# Designing a nanobody against cytochrome c

The target is cytochrome c from Acidobacteriota: MSLLRCTLPLVAVVATFSTAALAQDPPAEGKDLFKKNCVMCHGEDGAGSDMGKMLKVKDLRSKEIQDMTDDKIKDVIKNGNGSMPAFKGTFTDEQIDQLLKVIRSFKPKN

The starting nanobody, numbered sequentially rather than by an antibody scheme: EVQVVESGGGLVQPGGSLRLSCAASGFSISAIGVLLGWYRQAPGNQHERVAIINSEGDTKYPDSVKGRFTISRDNAKNTGYLQMNSLKSEDTAVYYCATHALTRSGKFVEYWGQGTQVTVSS

Folding the sequences together gives this model.
């Protein structure tokens, strides 16, 4: 398992998934980026902090947000939307992917 | 230069009232994405938010001051206010005005005043 990272024999398969994926837990780097940059408005659980609710931020756990495509969520992070500022130039594409995983982790299990 | 300056603090007896002012310059307190808040700190304690108002006029208060404190603003004067009624000795603290603004670059910035002392004592 640990050696898998060094190989590329695409067993196709592999790529899929994994690693990461596993997880319902988002990567630690994404969690740290979210905590430092997003929690003030979105809250630790994505529900919206008291300040965020005063700014009319949307609940990241909601069907409205969670039904958005990955590309749409990333576009909102990059380019902003209404009261949400643009983060283009603040985050790399990789960091935005990590933040997307954190946002998906707020999806209700039902 | 962005600044907020508090005034109106002082000594008052229990049951009395004070009105604090927060004069802002270098930005508009009514701009979308701007929150104006009043905070207090007694010696040895952390800052406690006692009032916050958004650009639409919505307000929030913690239970410790709800019904006694009222935040408001005068957009023409670019000034926020905190009306404090029915003051108690536990309201004694340094009161700070602070603004919280989202910049277009995605940065959330805060500007704090120097504070004004409120003392409730007989």
């Amino acid at each position: 398992m640990s050696l898998l990272r060094c190989t590329l024999p695409l067993v196709a398969v592999v790529a899929t998934f994994s690693t990461a994926a596993l997880a319902q837990d988002p990567p630690a780097e994404g969690k740290d980026l979210f905590k430092k940059n997003c929690v003030m408005c979105h809250g630790e659980d994505g529900a919206g902090s008291d300040m965020g609710k005063m700014l009319k931020v949307k609940d990241l756990r909601s069907k409205e947000i969670q039904d958005m495509t990955d590309d749409k969520i990333k576009d909102v992070i990059k380019n902003g939307n209404g009261s949400m500022p643009a983060f283009k130039g603040t985050f790399t594409d990789e960091q935005i992917d990590q933040l997307l995983k954190v946002i998906r982790s707020f999806k209700p299990k039902n | 230069e962005v600044q907020v300056v508090e005034s109106g603090g002082g000594l008052v007896q229990p049951g009395g009232s004070l009105r604090l002012s927060c004069a802002a310059s270098g930005f508009s307190i009514s701009a979308i994405g701007v929150l104006l808040g009043w905070y207090r700190q007694a010696p040895g304690n952390q800052h406690e938010r006692v009032a916050i108002i958004n650009s639409e006029g919505d307000t929030k208060y913690p239970d410790s001051v709800k019904g006694r404190f009222t935040i408001s603003r005068d957009n023409a004067k670019n000034t926020g206010y905190l009306q404090m009624n029915s003051l108690k000795s536990e309201d004694t603290a340094v009161y700070y005005c602070a603004t919280h603004a989202l910049t277009r670059s995605g940065k959330f910035v805060e500007y704090w005043g120097q504070g004004t002392q409120v003392t409730v004592s007989s």

Every structure and effect on binding described here is a computational prediction, not a measurement.

Round 1. Q: What does changing the nanobody's Lys60 to Tyr do? A: It is predicted to be deleterious. Lys60, in CDR2, forms a salt bridge with target Asp50 and rests against target Met54. The variant cannot be placed reliably, but losing the positive charge is a plausible cause.

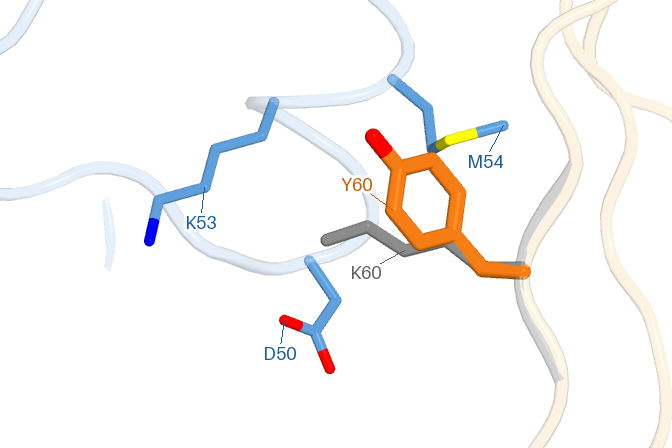
Lys60 to Tyr, overlaid on the parent's pose, with the old side chain gray, the new one orange and target Asp50, Lys53 and Met54 blue. Only one of the repeated predictions is pictured each time, with dashes for its possible hydrogen bonds; the text goes by what most predictions agree on, which may be fewer bonds.

Round 2. Q: How does Arg104 to Gln, in CDR3, fare? A: It is predicted to be neutral, so the parent sequence stays. Arg104 only grazes target Pro85 and Ala86, suggesting little to lose, although the variant's binding geometry is uncertain.

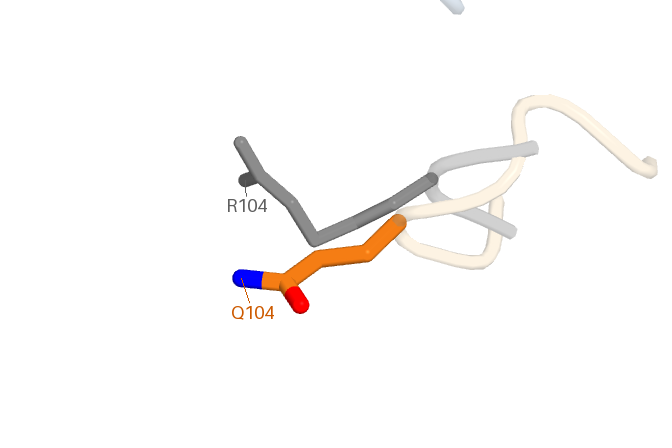
Arg104 to Gln, with no target residue close enough to draw.

Round 3. Q: What about Asn54 to Asp, in CDR2? A: This is predicted to destabilize the complex. The binder's Asn54 lies against target Met54 and hydrogen-bonds to its backbone. No dependable pose emerges for the variant, but aspartate adds a charge and lacks the amide's hydrogen-bond donor, either of which could matter.

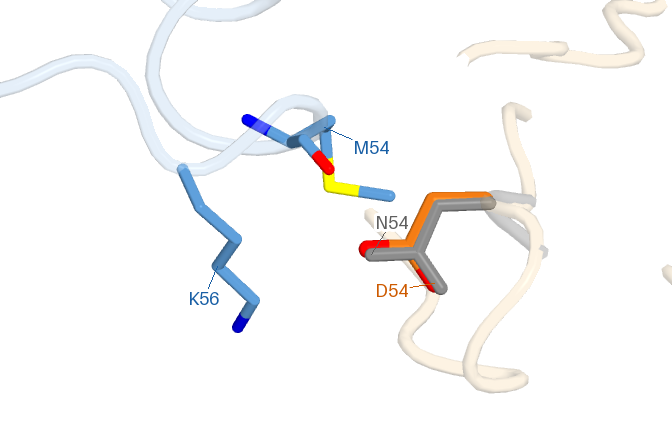
Asn54 to Asp, overlaid on the parent's pose beside target Met54 and Lys56.

Round 4. Q: What follows from changing Arg104 to Trp? A: The predicted effect is deleterious. Arginine's faint contact with target Pro85 and Ala86 does not explain this, and the variant's placement is unresolved. Since glutamine is tolerated, the ring's bulk or hydrophobicity is a likelier cause than the lost charge.

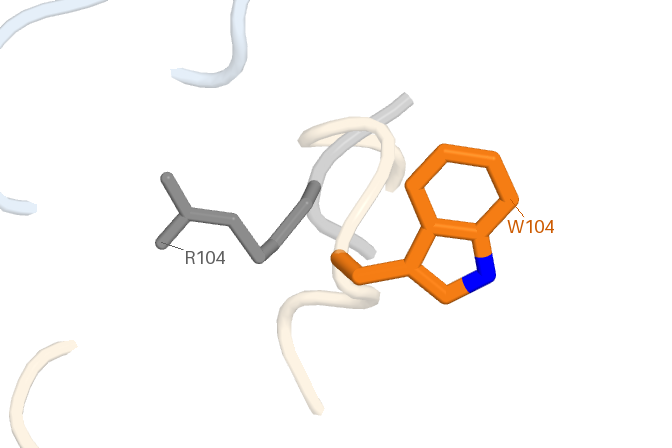
Arg104 to Trp, with no target residue within drawing range.

Round 5. Q: What happens when Glu56 to Trp is paired with Lys107 to Asn? A: The pair is predicted to stabilize the complex, and both enter the parent sequence. In CDR2, position 56 trades a salt bridge with target Lys56 for packing against target Leu55 and Lys56, whose aliphatic carbons suit a broad ring. In CDR3, Asn107 hydrogen-bonds to the backbone of target Lys36, whereas Lys107 has no lasting contact. The binder's Ile32 and Leu102 also gain packing against target Ser83 and Cys41, respectively. Neither substitution can be credited alone.

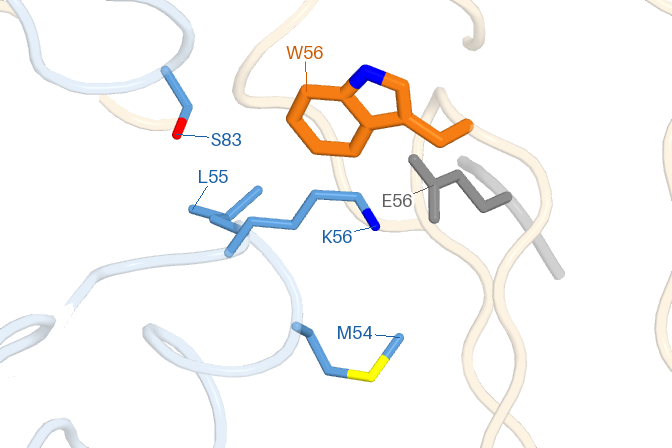
Glu56 to Trp, with target Met54, Leu55, Lys56 and Ser83.

Round 6. Q: How does Arg104 to Gln behave in this new background? A: It is predicted to be neutral and is not kept. Arg104 here hydrogen-bonds to the target backbone at Ala86 and Lys88, while glutamine merely brushes that loop. Those bonds apparently add little overall.

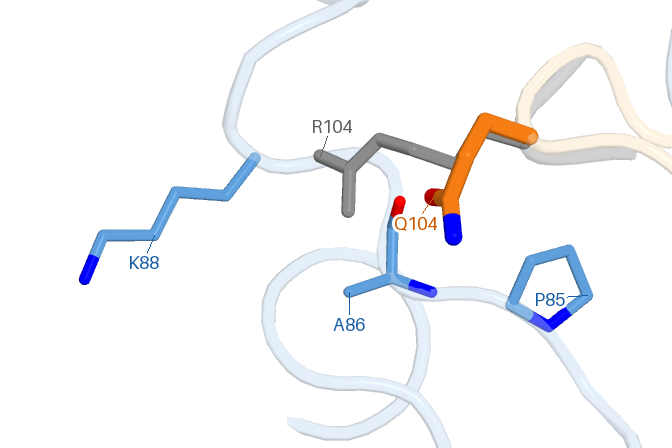
Arg104 to Gln, beside target Pro85, Ala86 and Lys88.

Round 7. Q: What is the effect of His100 to Phe, in CDR3? A: It is predicted to be beneficial and joins the parent sequence. Both rings sit against target Met51, but the less polar phenylalanine probably makes a better partner for methionine. The binder's Ser105 also gains a backbone hydrogen bond to target Asn37.

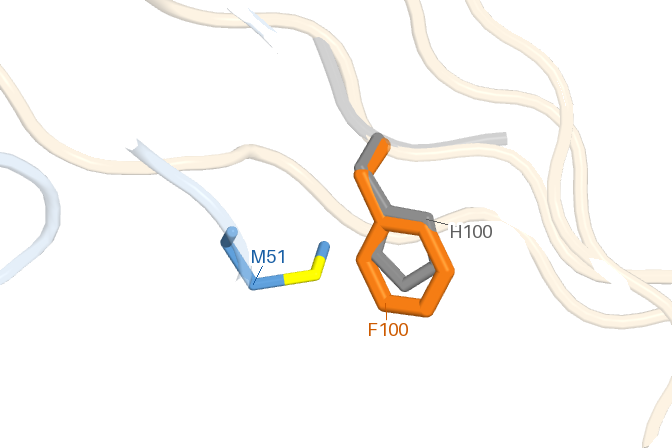
His100 to Phe, beside target Met51.

Round 8. Q: With Phe100 in place, what does Arg104 to Gln do? A: The prediction is again neutral, and arginine stays. Both side chains only skim the target loop around Pro85 to Thr90, which fits one flexible polar residue standing in for another.

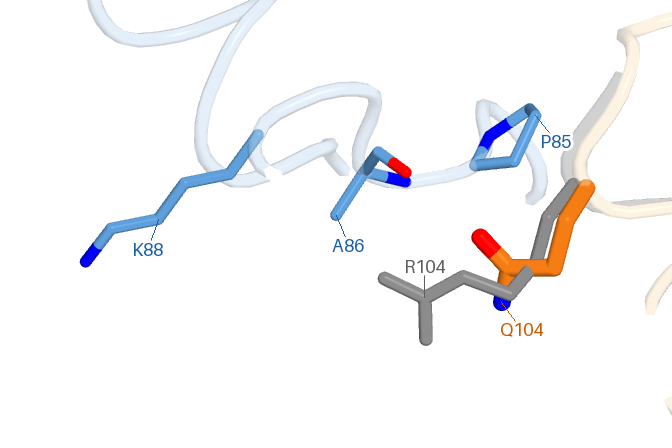
Arg104 to Gln, with target Pro85, Ala86 and Lys88.

Round 9. Q: How do Trp56 to Ser and Ser105 to Gly fare together? A: They are predicted to destabilize the complex greatly. The small serine loses tryptophan's packing against target Leu55 and Lys56. The backbone hydrogen bond from binder position 105 moves from target Asn37 to Thr90, and the binder's Asn107 loses its bond to target Lys36. Lost packing and a more flexible CDR3 may both contribute, but their shares cannot be separated.

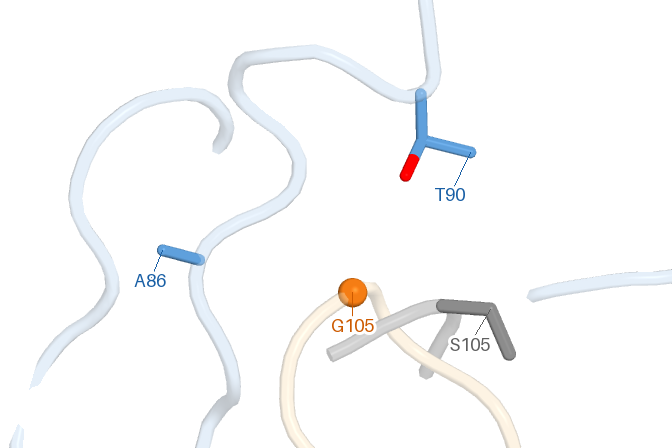
Ser105 to Gly near target Ala86 and Thr90, with the parent overlaid on the new pose.

Round 10. Q: And Arg104 to Ile? A: This is predicted to be strongly deleterious. Like arginine, isoleucine makes only glancing contact around target Pro85, but the binder's Ser105 loses its backbone bond to target Asn37. A hydrophobic, beta-branched residue may favor a different CDR3 shape from the one arginine and glutamine allow.

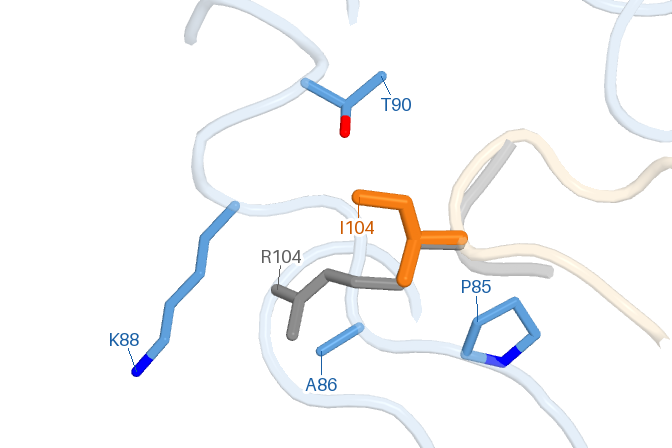
Arg104 to Ile, with target Pro85, Ala86, Lys88 and Thr90.

Round 11. Q: What does Thr103 to Ile do, one position earlier in CDR3? A: Its predicted effect is neutral, leaving the parent sequence unchanged. Either residue scarcely reaches target Pro85, so the added hydrophobic surface probably has little to rest on.

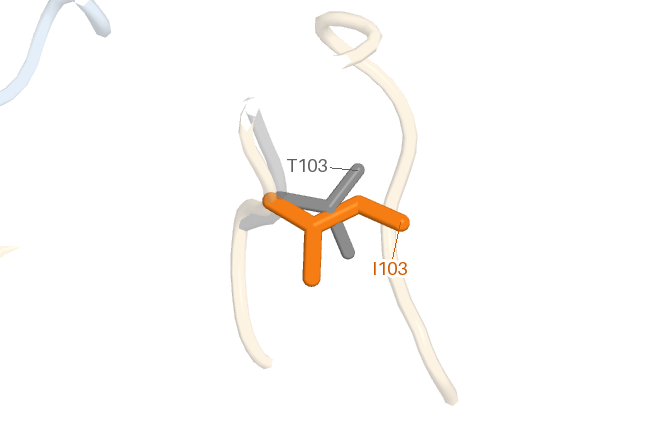
Thr103 to Ile, with no target residue near enough to show.

Round 12. Q: What comes of Ile52 to Thr, in CDR2? A: A large destabilization is predicted. Ile52 nestles against target Met51 and Met54. The variant has no trustworthy pose, but a smaller, more polar side chain would be expected to cover these methionines poorly.

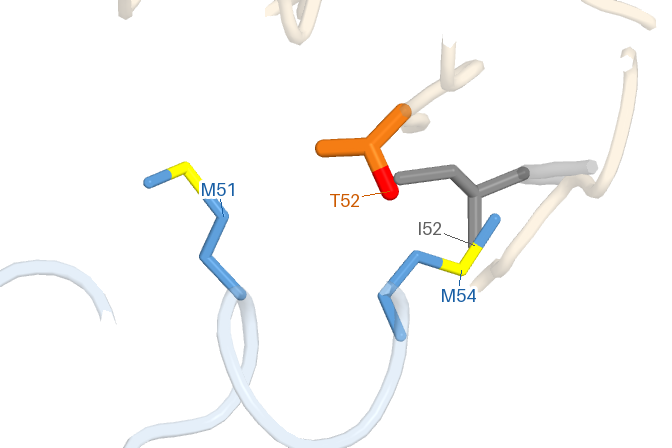
Ile52 to Thr, beside target Met51 and Met54.

Round 13. Q: How does Thr103 to Val compare with the parent sequence? A: It is predicted to be neutral and is set aside. Valine has much the same shape as threonine and the same marginal contact with target Pro85. The binder's Leu102 gains packing against target Leu55, without evident benefit.

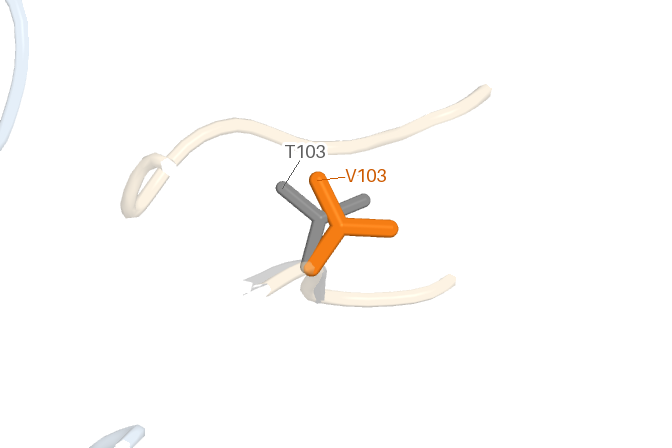
Thr103 to Val, with no target residue close enough to appear.

Round 14. Q: What about Ala101 to Val, also in CDR3? A: It is predicted to be beneficial and is carried forward. Neither residue touches the target consistently, so the contacts do not explain the gain. Valine might steady the loop between the binder's Phe100 and Leu102, though that is conjecture.

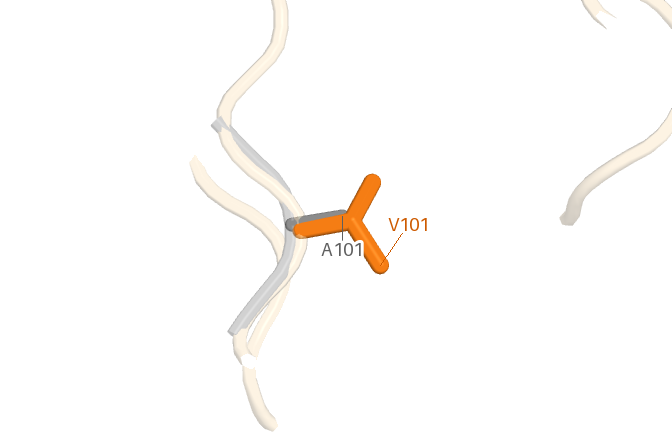
Ala101 to Val, with no target residue in drawing range.

Round 15. Q: What results from combining Ile32 to Phe with Thr103 to Ala? A: The combination is predicted to be deleterious. In CDR1, Ile32 leans on target Ser83, a contact the larger phenylalanine fails to hold. Binder position 103 still just grazes target Pro85. The lost packing is a plausible cause, but neither substitution is tested alone.

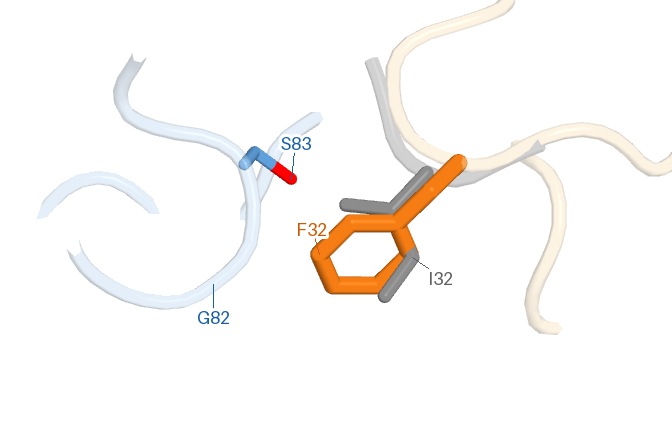
Ile32 to Phe, beside target Gly82 and Ser83.

Round 16. Q: How does the complex respond to Asp58 to Ser, in CDR2? A: It is predicted to be destabilized. Asp58 forms a salt bridge with target Lys56, whereas serine only brushes target Met54. The charge pair therefore seems useful, even with the binder's Trp56 lying against the same lysine.

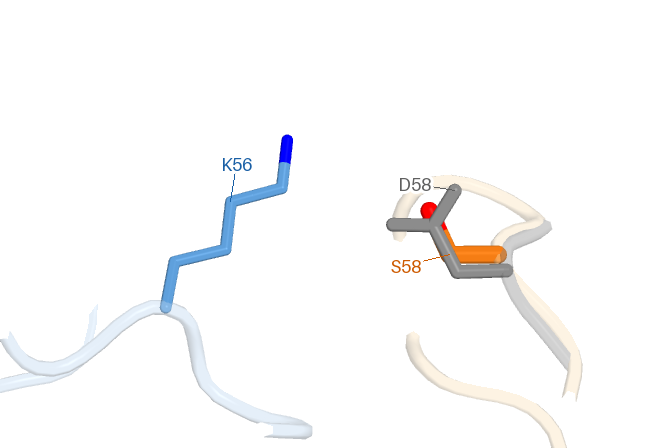
Asp58 to Ser, beside target Lys56.

Round 17. Q: What do Ser105 to Gln and Gly106 to Phe do together in CDR3? A: They are predicted to be strongly deleterious. Where glycine makes only light contact, Phe106 packs against target Pro85, Ala86, Phe87 and Thr90. However, binder positions 104, 105 and 107 lose their hydrogen bonds to target Lys88, Asn37 and Lys36, respectively. The loop probably rearranges at a cost that outweighs the new packing, and either substitution could be responsible.

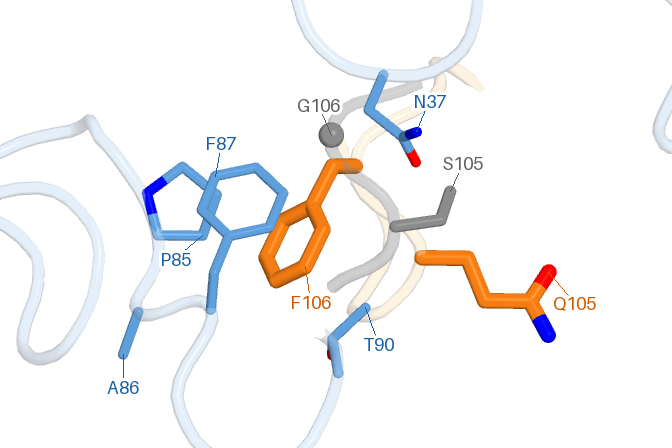
Ser105 to Gln and Gly106 to Phe near target Asn37, Pro85, Ala86, Phe87 and Thr90, with the parent overlaid on the new pose.

The best design overall comes from round 14: EVQVVESGGGLVQPGGSLRLSCAASGFSISAIGVLLGWYRQAPGNQHERVAIINSWGDTKYPDSVKGRFTISRDNAKNTGYLQMNSLKSEDTAVYYCATFVLTRSGNFVEYWGQGTQVTVSS

It carries Glu56 to Trp, His100 to Phe, Ala101 to Val and Lys107 to Asn. Together they are predicted to stabilize the complex greatly relative to the start, and the interface is modelled with confidence.

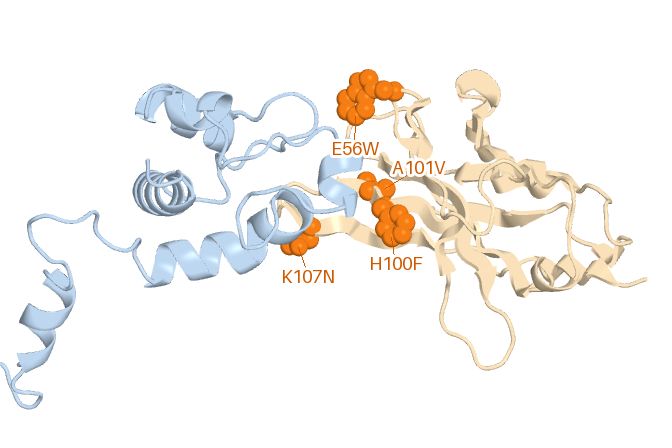
The final complex, with the target pale blue, the binder pale orange and the side chains that differ from the start as orange spheres.

The predictions favor a binder that covers the target's methionine-rich helical surface with hydrophobic side chains. The binder's Leu35, Ile52, Phe100 and Phe108 all meet target Met51 and between them reach Met40, Cys41, Met54 and Leu55. The direct evidence is at binder positions 52 and 100, where isoleucine outperforms threonine and phenylalanine outperforms histidine. Ile32 and Leu102 extend the binder's packing to target Ser83 and Pro85.

Around that patch, the predictions favor matched polar groups: binder Lys60 and framework Arg49 opposite target Asp50, binder Asp58 opposite target Lys56, and the neutral amide of binder Asn54 at the backbone of target Met54. The binder's Trp56 and Asn107 are favored as a pair. In CDR3, valine is preferred to alanine at 101, position 103 accepts threonine, valine or isoleucine, and 104 suits a flexible polar side chain.

The changes to avoid, by these predictions, are removing the binder's charges at 58 and 60, adding an acid at 54, making 52 smaller and polar, and placing bulky hydrophobic residues at 104. Extra packing from CDR3 also looks like a poor trade when it comes at the cost of that loop's hydrogen bonds to the target.